A phenylalanine on a helix near the start of the target chain is the landmark of this site, one of a cluster of aromatic rings bordered by histidines and a glutamate. The target is an Rpn family recombination-promoting nuclease/putative transposase from Bacillota, possibly just one domain of it, and the binder is a nanobody.

Target sequence: MKIQNPHDKFFKETFGNVEVTKDFLNNYLPQNIMNVIDMNTLEPQKDSFINEELQEGFSDMLFKVNINKKEGYIYFVFEHKSYTSIDIAFQLLKYMIEIWESKIKKEKTDKLPMIIPLVIYHGKGS

Starting nanobody: QVQLQESGGGLVQAGGSLRLSCAASGNINSASIMGWYRQAPGKEREFVASIIVSGSTDYADSVKGRFTISRDNAKNTVYLQMNSLKPEDTAVYYCAVYGPFATRDVDEVDYWGQGTQVTVSS

Structure prediction before any mutation:
Amino acid sequence: MKIQNPHDKFFKETFGNVEVTKDFLNNYLPQNIMNVIDMNTLEPQKDSFINEELQEGFSDMLFKVNINKKEGYIYFVFEHKSYTSIDIAFQLLKYMIEIWESKIKKEKTDKLPMIIPLVIYHGKGS
Amino acid sequence: QVQLQESGGGLVQAGGSLRLSCAASGNINSASIMGWYRQAPGKEREFVASIIVSGSTDYADSVKGRFTISRDNAKNTVYLQMNSLKPEDTAVYYCAVYGPFATRDVDEVDYWGQGTQVTVSS
């Protein structure tokens, strides 16, 4: 029997709607970050970097967006279980490297776009 | 901030139908989940159904196929159509609003309504 993860489904369906994501980010991000982001360029990407071992506790979404008039990304990571055995900072670094490697390979560029990681922890709003 | 007002509860015979409404006043984030919970006397409050802005839904197993949740995003109003009602459905029904990262856990609900009584007689 396969048990569907309703939190991952709701997360991806909610933020897959770009207008919903724009509204959320406008209310969530600090103004100094919002000043450099062009929300009208926000575009969801299909890529997912959470591997099978982490999918029970995490969901992710990648968005392309212009930051300071250059191509950049916002990388959403949602921890829906309170697992403390995983160093999220190390995992984020690994995922950012994968995003950069994919970009370099596909576009044959030596420039690394800015990635803004957003991590949402279960049961904590700070 | 956000106030929730339920309506549509009442007394109904088994097999009957009721439609609950919940209007939210105030500023609701478009990423918010709206839902319904219920609490029977002497029992803990339990999840019934929830819906996100895109229209995707989640139902407790006990109500699947009989209850339908829907949402009017322009009015910030959520509805619960309850068909084929059973005496076991008797409870106070609570409207709930919570963030996009919340689970079914009652402790993660941001706003509750006052509740509306639903009584299903045999």
């Amino acid at each position: 029997m396969k048990i569907q993860n309703p939190h991952d489904k709701f997360f991806k369906e909610t933020f897959g709607n770009v207008e919903v994501t724009k509204d959320f980010l406008n209310n969530y991000l600090p103004q100094n970050i919002m000043n450099v982001i062009d929300m009208n360029t926000l575009e969801p990407q299909k890529d997912s970097f959470i591997n099978e071992e982490l999918q029970e506790g995490f969901s992710d979404m990648l968005f392309k967006v212009n930051i300071n008039k250059k191509e950049g990304y916002i990388y959403f990571v949602f921890e829906h279980k309170s697992y403390t055995s995983i160093d999220i900072a190390f995992q984020l670094l690994k995922y950012m490297i994968e995003i950069w490697e994919s970009k370099i390979k596909k576009e044959k560029t030596d420039k690394l776009p800015m990635i803004i990681p957003l991590v949402i922890y279960h049961g904590k709003g700070s | 901030q956000v106030q929730l007002q339920e309506s549509g509860g009442g007394l109904v015979q088994a097999g009957g139908s009721l439609r609950l409404s919940c209007a939210a006043s105030g500023n609701i984030n478009s990423a918010s989940i709206m839902g319904w919970y219920r609490q029977a006397p002497g029992k803990e409050r339990e999840f019934v159904a929830s819906i996100i802005v895109s229209g995707s839904t989640d139902y407790a197993d006990s109500v699947k196929g009989r209850f339908t949740i829907s949402r009017d995003n322009a009015k910030n109003t959520v509805y619960l159509q309850m068909n084929s009602l059973k005496p076991e459905d008797t409870a106070v029904y609570y409207c709930a609003v919570y963030g996009p990262f919340a689970t079914r856990d009652v402790d993660e609900v941001d706003y509750w309504g006052q509740g509306t009584q639903v009584t299903v007689s045999s």

Nothing here is measured in a lab: every structure and outcome is a computer prediction. Numbering runs sequentially along each chain and follows no antibody scheme.

That landmark is the target's Phe10, and the starting nanobody surrounds it with Ile33, Ile52 and Asp58. Each mutant carries replacements in the running best, which at first is this starting design.

Carrying D58N+F101R, the binder is predicted to attach less firmly. Its Asp58 in CDR2 rests on target Phe10, while Phe101 in CDR3 sits in a pocket formed by the target's Phe11, Phe15, Phe24, Phe78 and Ile120. The mutant cannot be placed reliably. Charged arginine seems ill suited to that oily pocket, though either replacement could contribute.

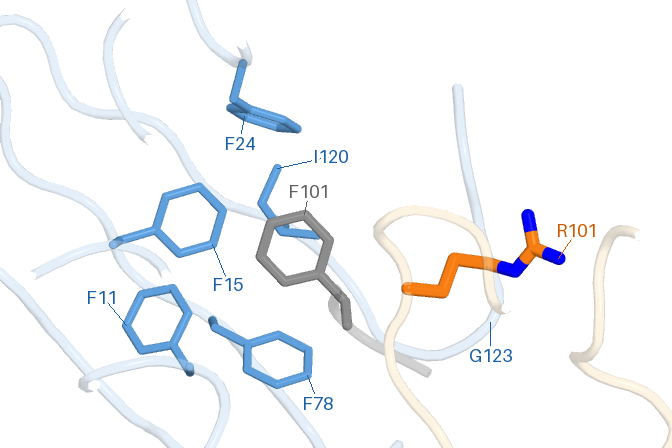
F101R overlaid on the earlier pose near target Phe11, Phe15, Phe24 and Phe78, with the old side chain gray, the new one orange and target residues blue. Throughout, dashed lines are the polar contacts of just the one model drawn; the description keeps to bonds found in a majority of the models.

The computed outcome of I33L+S56P is a loss of binding. Ile33 in CDR1 lies against target Phe10, and Ser56 in CDR2 hydrogen bonds to target Glu13. The new contacts are uncertain, but proline has neither a hydroxyl nor a backbone NH to offer a glutamate.

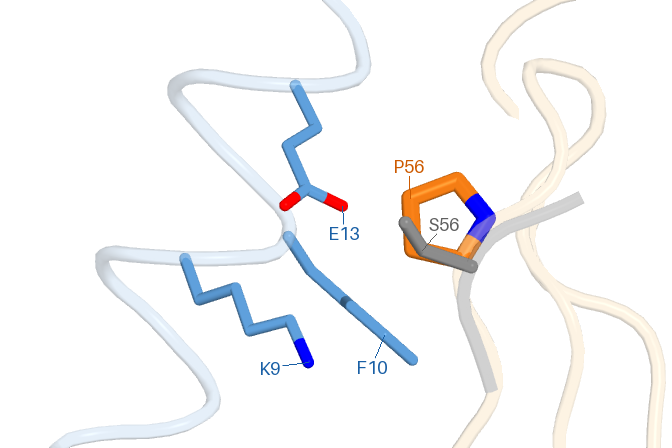
S56P overlaid on the earlier pose, beside target Lys9, Phe10 and Glu13.

For I33M+I52W, predicted binding is lower. Both isoleucines touch target Phe10, and Ile52 in CDR2 also meets target Glu13. No dependable arrangement emerges, so it is only an inference that tryptophan is too bulky or methionine too flexible here.

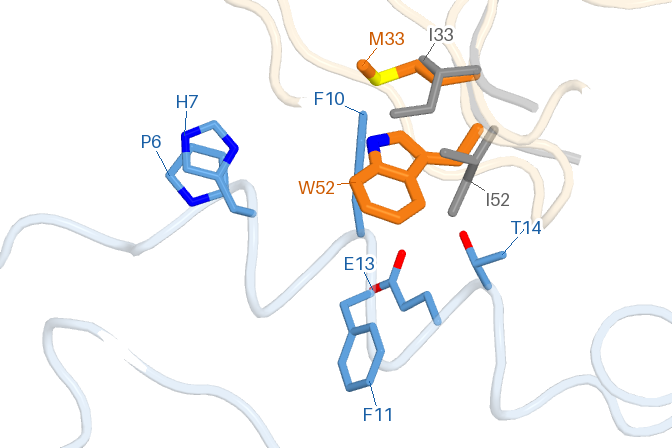
I52W and I33M overlaid on the earlier pose, around target Phe10, Glu13 and Thr14.

The D58Y+E108Y mutant's modelled grip is looser than before. Tyrosines displace Asp58, next to target Phe10, and Glu108 in CDR3, which hydrogen bonds to target His122. Where the rings settle is unclear, leaving both added bulk and lost charge as possible causes.

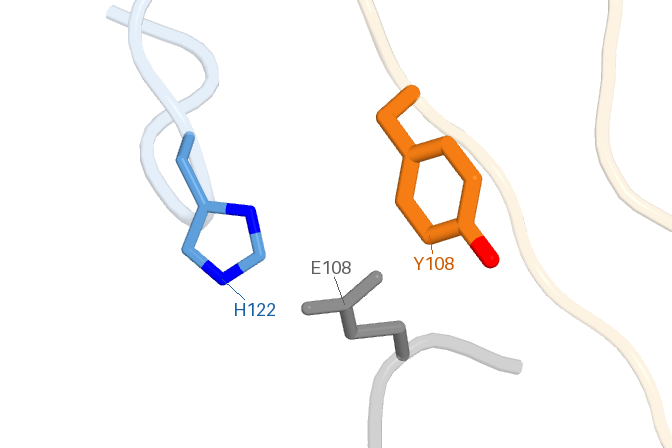
E108Y overlaid on the earlier pose, next to target His122.

With T103L+R104N in CDR3, the binder is expected to attach more firmly. Thr103 reaches only the target's His7, whereas leucine also reaches Phe78, His80 and His122. Position 104 just grazes His7 before and after. Hydrogen bonds appear from binder Ser54 to target Glu13 and from the binder's Ala102 backbone to His122. Leucine's broader packing is a plausible contributor, but the gain belongs to the pair, and both join the running best.

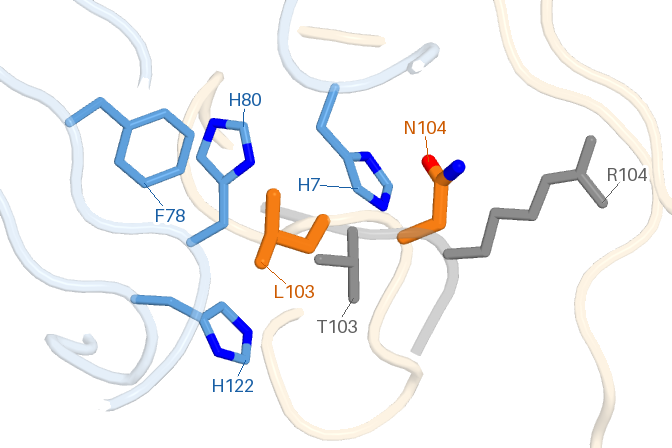
T103L and R104N with target His7, Phe78, His80 and His122.

T57W+N104R brings a predicted loss of binding. In CDR2, Thr57 skims target Phe10, and tryptophan adds only a brush with Lys9. The restored Arg104 finds no lasting partner. Binder Glu108 picks up a hydrogen bond to target His122, but Ala102 loses its own and Leu103 leaves target Phe78, suggesting that CDR3 resettles.

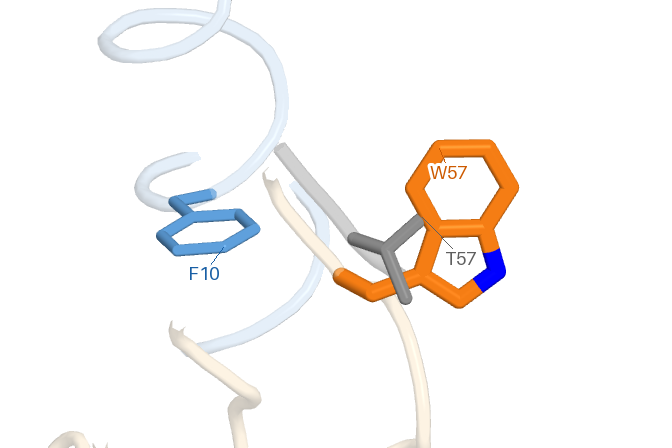
T57W beside target Phe10.

For F101N+D110L, computed binding is much lower. Phe101 fills the target's hydrophobic pocket, now touching Phe76 too, while Asp110 in CDR3 has no consistent contact. The mutant's position is unresolved, but a small, polar asparagine would probably leave much of the pocket empty.

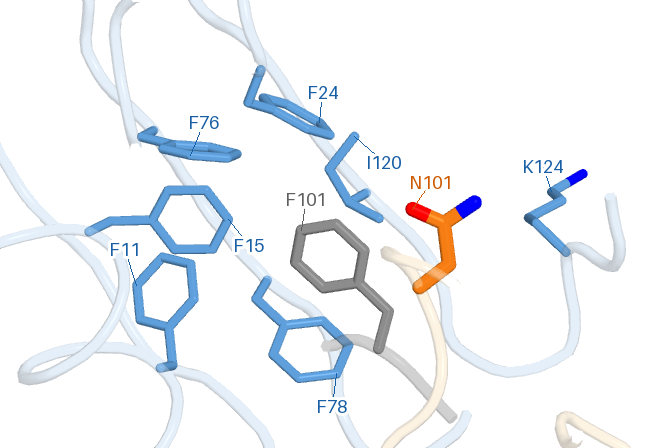
F101N overlaid on the earlier pose, among target Phe11, Phe15, Phe24, Phe76 and Phe78.

The A102L+N104H mutant's predicted grip is far looser. Ala102 bonds to target His122 through its backbone, and Asn104 lightly touches target His7. Leucine keeps the same backbone groups, so crowding by the larger side chains is one guess, with no trustworthy structure to confirm it.

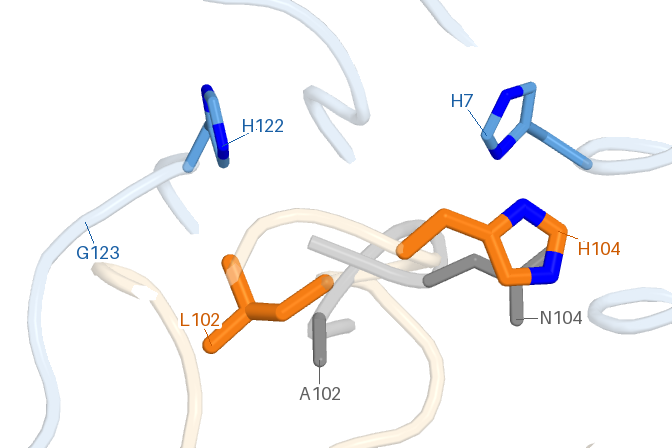
A102L and N104H with target His7, His122 and Gly123.

Carrying S50D+S56T in CDR2, the binder is expected to attach much less firmly. Ser50 grazes target Phe10, while Ser56 lies against that ring and hydrogen bonds to target Glu13. The new contacts cannot be read with confidence. A charge beside the ring or threonine's extra methyl could each disturb this corner.

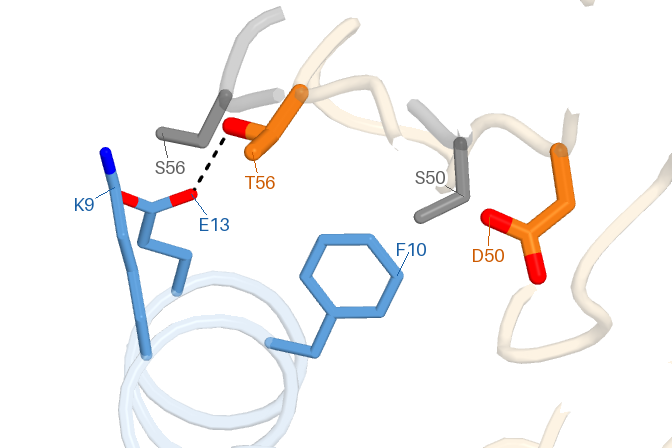
S56T and S50D near target Lys9, Phe10 and Glu13.

The modelled outcome of F101M+A102L is a large loss of binding. Methionine keeps position 101 hydrophobic but gives up the ring in the pocket, and leucine again replaces the alanine bonded to target His122. No convincing complex results. Since A102L also appears in an earlier large loss, methionine cannot be judged alone.

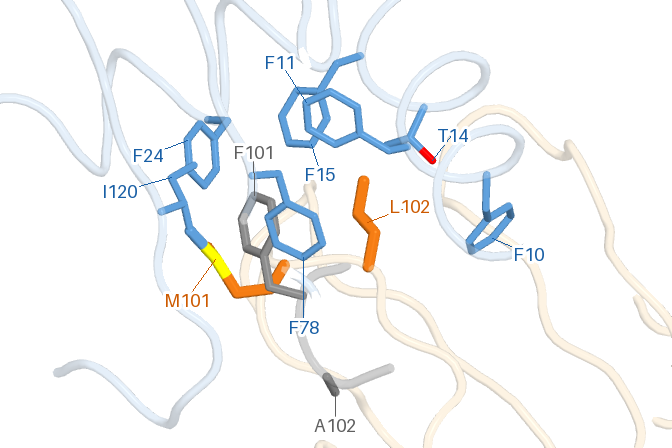
F101M and A102L among target Phe11, Phe15, Phe24, Phe78 and Ile120.

For I52L+D105S, predicted binding is sharply lower. Ile52 leans on target Phe10, and Asp105 in CDR3 on target His122. Moving a branch point and removing a carboxylate look like modest changes, yet the mutant has no reliable placement, and the contacts do not explain so large a drop.

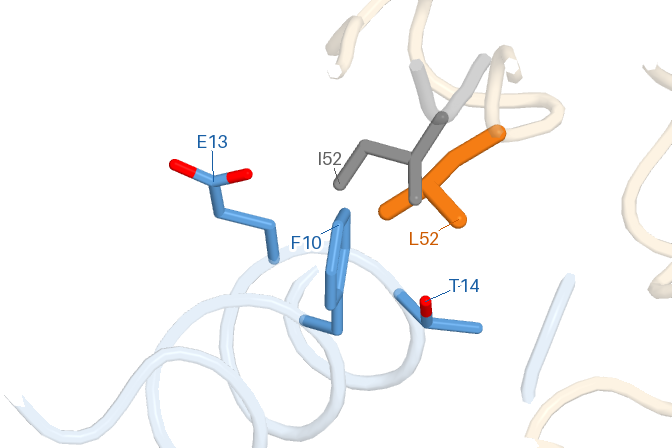
I52L beside target Phe10, Glu13 and Thr14.

The A31T+D110T mutant's computed grip is much looser than before. Ala31 in CDR1 only skims the target's Thr14, Phe15 and Val20, and Asp110 has no regular partner. With so little contact to lose and the new arrangement uncertain, the cause stays open.

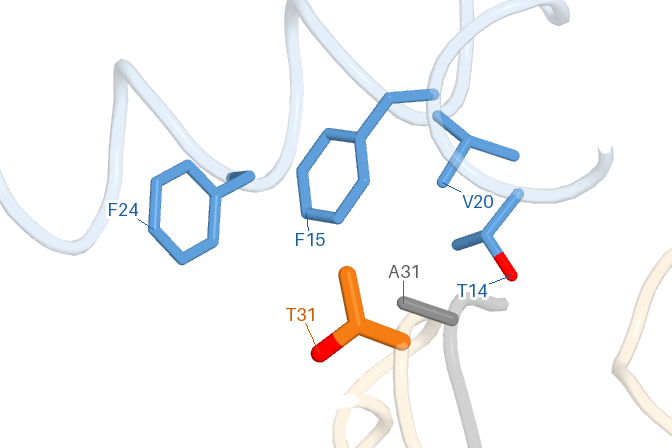
A31T facing target Thr14, Phe15, Val20 and Phe24.

With A31L+T57W, the binder is predicted to attach more firmly. Where alanine hardly reaches the target, Leu31 nestles against its Phe15, Val20 and Phe24, a nonpolar patch that should suit leucine. Trp57 hydrogen bonds to target Lys9 through its backbone, so its ring may matter little.

CDR3 adjusts too. Phe101 forms a backbone-to-backbone hydrogen bond with target Gly123, Glu108 bonds to target His122, and Asp110 to the backbone of target Gly125. In exchange, binder Asp58, Ala102 and Leu103 lose their respective contacts with Phe10, His122 and Phe78. Both replacements enter the running best.

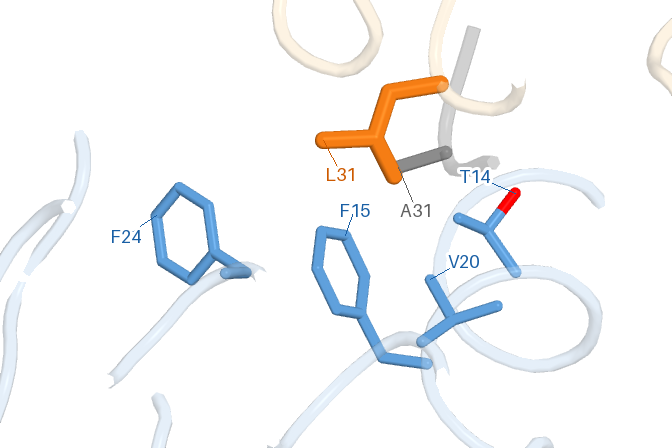
A31L facing target Thr14, Phe15, Val20 and Phe24.

The expected outcome of L31T+D107P is a large loss of binding. Thr31 touches the target's Thr14 and Phe15 but gives up Val20 and Phe24, while position 107 in CDR3 remains at the fringe, near target Lys124. The whole binder shifts, gaining contacts with target Ile3, Pro6 and Asp23 but losing others, including Ser54's bond to target Glu13. Threonine may be too short and polar here, and proline may also bend CDR3.

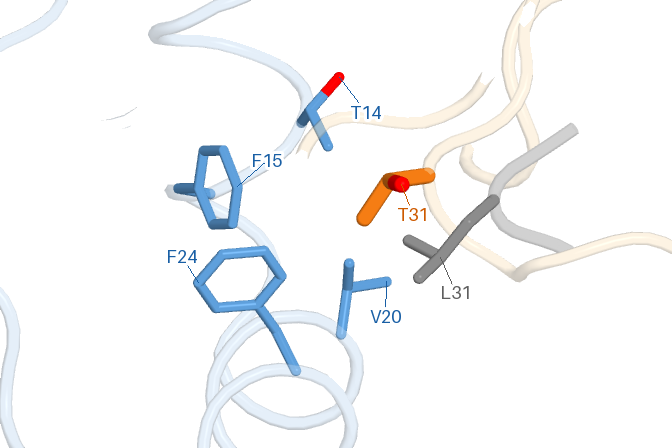
L31T with target Thr14, Phe15, Val20 and Phe24.

For N29T+P100I, computed binding is higher. Position 29 in CDR1 has no stable contact either way. In CDR3, Pro100 meets only target Phe15, whereas isoleucine spans Phe10, Thr14 and Phe15. Binder Phe101 now also touches target Gly125, as Asp110 loses its bond there. Wider hydrophobic coverage is the likely explanation, though neither replacement is tested alone. The running best takes both.

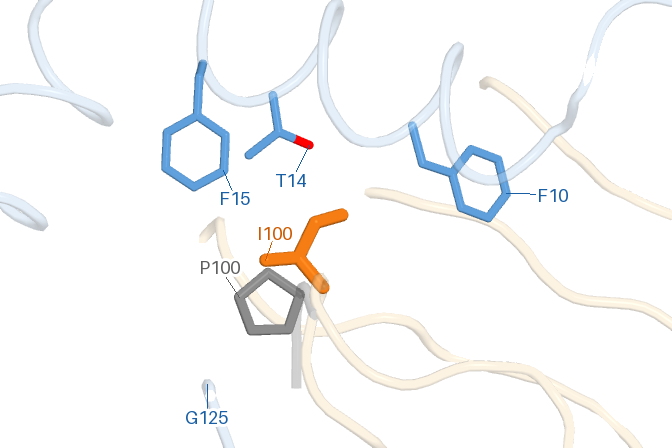
P100I with target Phe10, Thr14, Phe15 and Gly125.

The I100F+N104H mutant's modelled grip is far looser. Phe100 keeps isoleucine's partners and adds target Phe11 and Phe78, and His104 settles onto target His7, which asparagine only grazes. Other contacts appear too, but binder Phe101 loses target Phe11 and Phe76, and Glu108 releases target His122. The adjacent rings may compete for one pocket, so extra contacts need not mean a better fit.

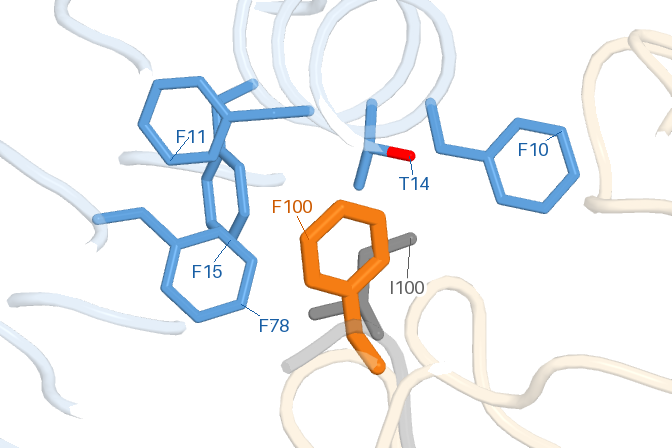
I100F among target Phe10, Phe11, Thr14, Phe15 and Phe78.

Carrying S30N+F101Y, the binder is predicted to attach far less firmly. In CDR1, Asn30 rests on target Val20, which serine only brushes. Tyr101, however, keeps just Phe78 and Ile120 of the target's pocket and loses the backbone bond to Gly123. Its hydroxyl is probably hard to bury among nonpolar side chains.

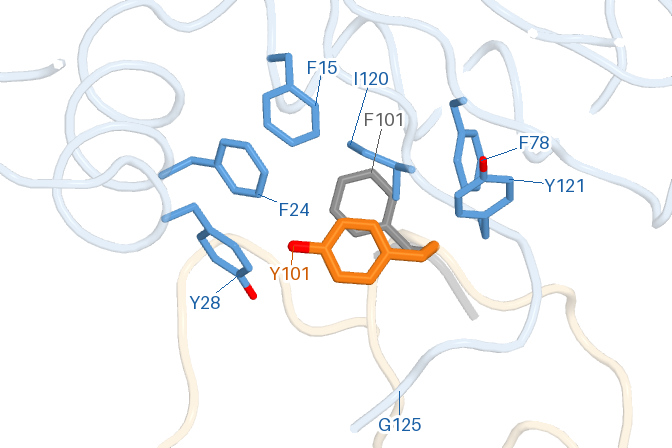
F101Y with target Phe15, Phe24, Phe78 and Ile120.

The best design overall carries N29T+A31L+T57W+P100I+T103L+R104N. It is predicted to bind far better than the starting nanobody, with moderate confidence in the modelled interface.

Final nanobody: QVQLQESGGGLVQAGGSLRLSCAASGNITSLSIMGWYRQAPGKEREFVASIIVSGSWDYADSVKGRFTISRDNAKNTVYLQMNSLKPEDTAVYYCAVYGIFALNDVDEVDYWGQGTQVTVSS

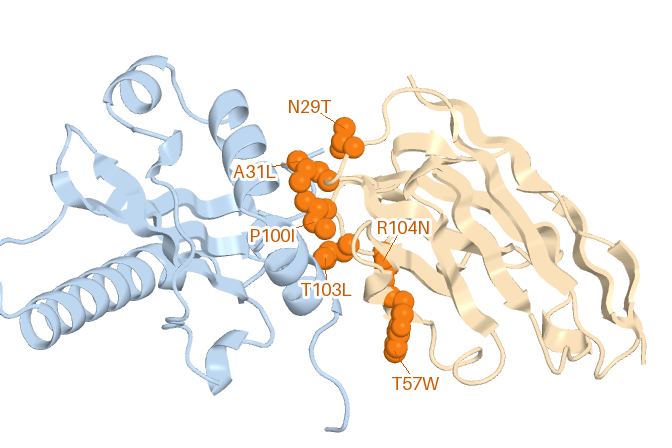
The final complex, with the target pale blue, the binder pale orange and side chains that differ from the start as orange spheres.

The predictions favor a binder built around Phe101, its ring in the target pocket of Phe11, Phe15, Phe24, Phe76, Phe78 and Ile120 and its backbone paired with Gly123. Around it they favor medium-sized aliphatic side chains: Leu31 on target Phe15, Ile100 across target Phe10, Thr14 and Phe15, and Leu103 among target His7, His80 and His122. Binder Ile33 and Ile52 cover target Phe10. At the polar rim, small hydroxyl donors at 54 and 56 suit target Glu13, and Glu108 pairs with target His122.

Because replacements come in pairs, the cautions are inferences. The predictions lean against polar or charged side chains at binder position 101, even tyrosine, and against a second ring at 100, leucine at 102, threonine at 31 and reshaping the close packing of 33, 52 and 56 on target Phe10. They favor extending nonpolar contact around the central phenylalanine while leaving it room to stay seated.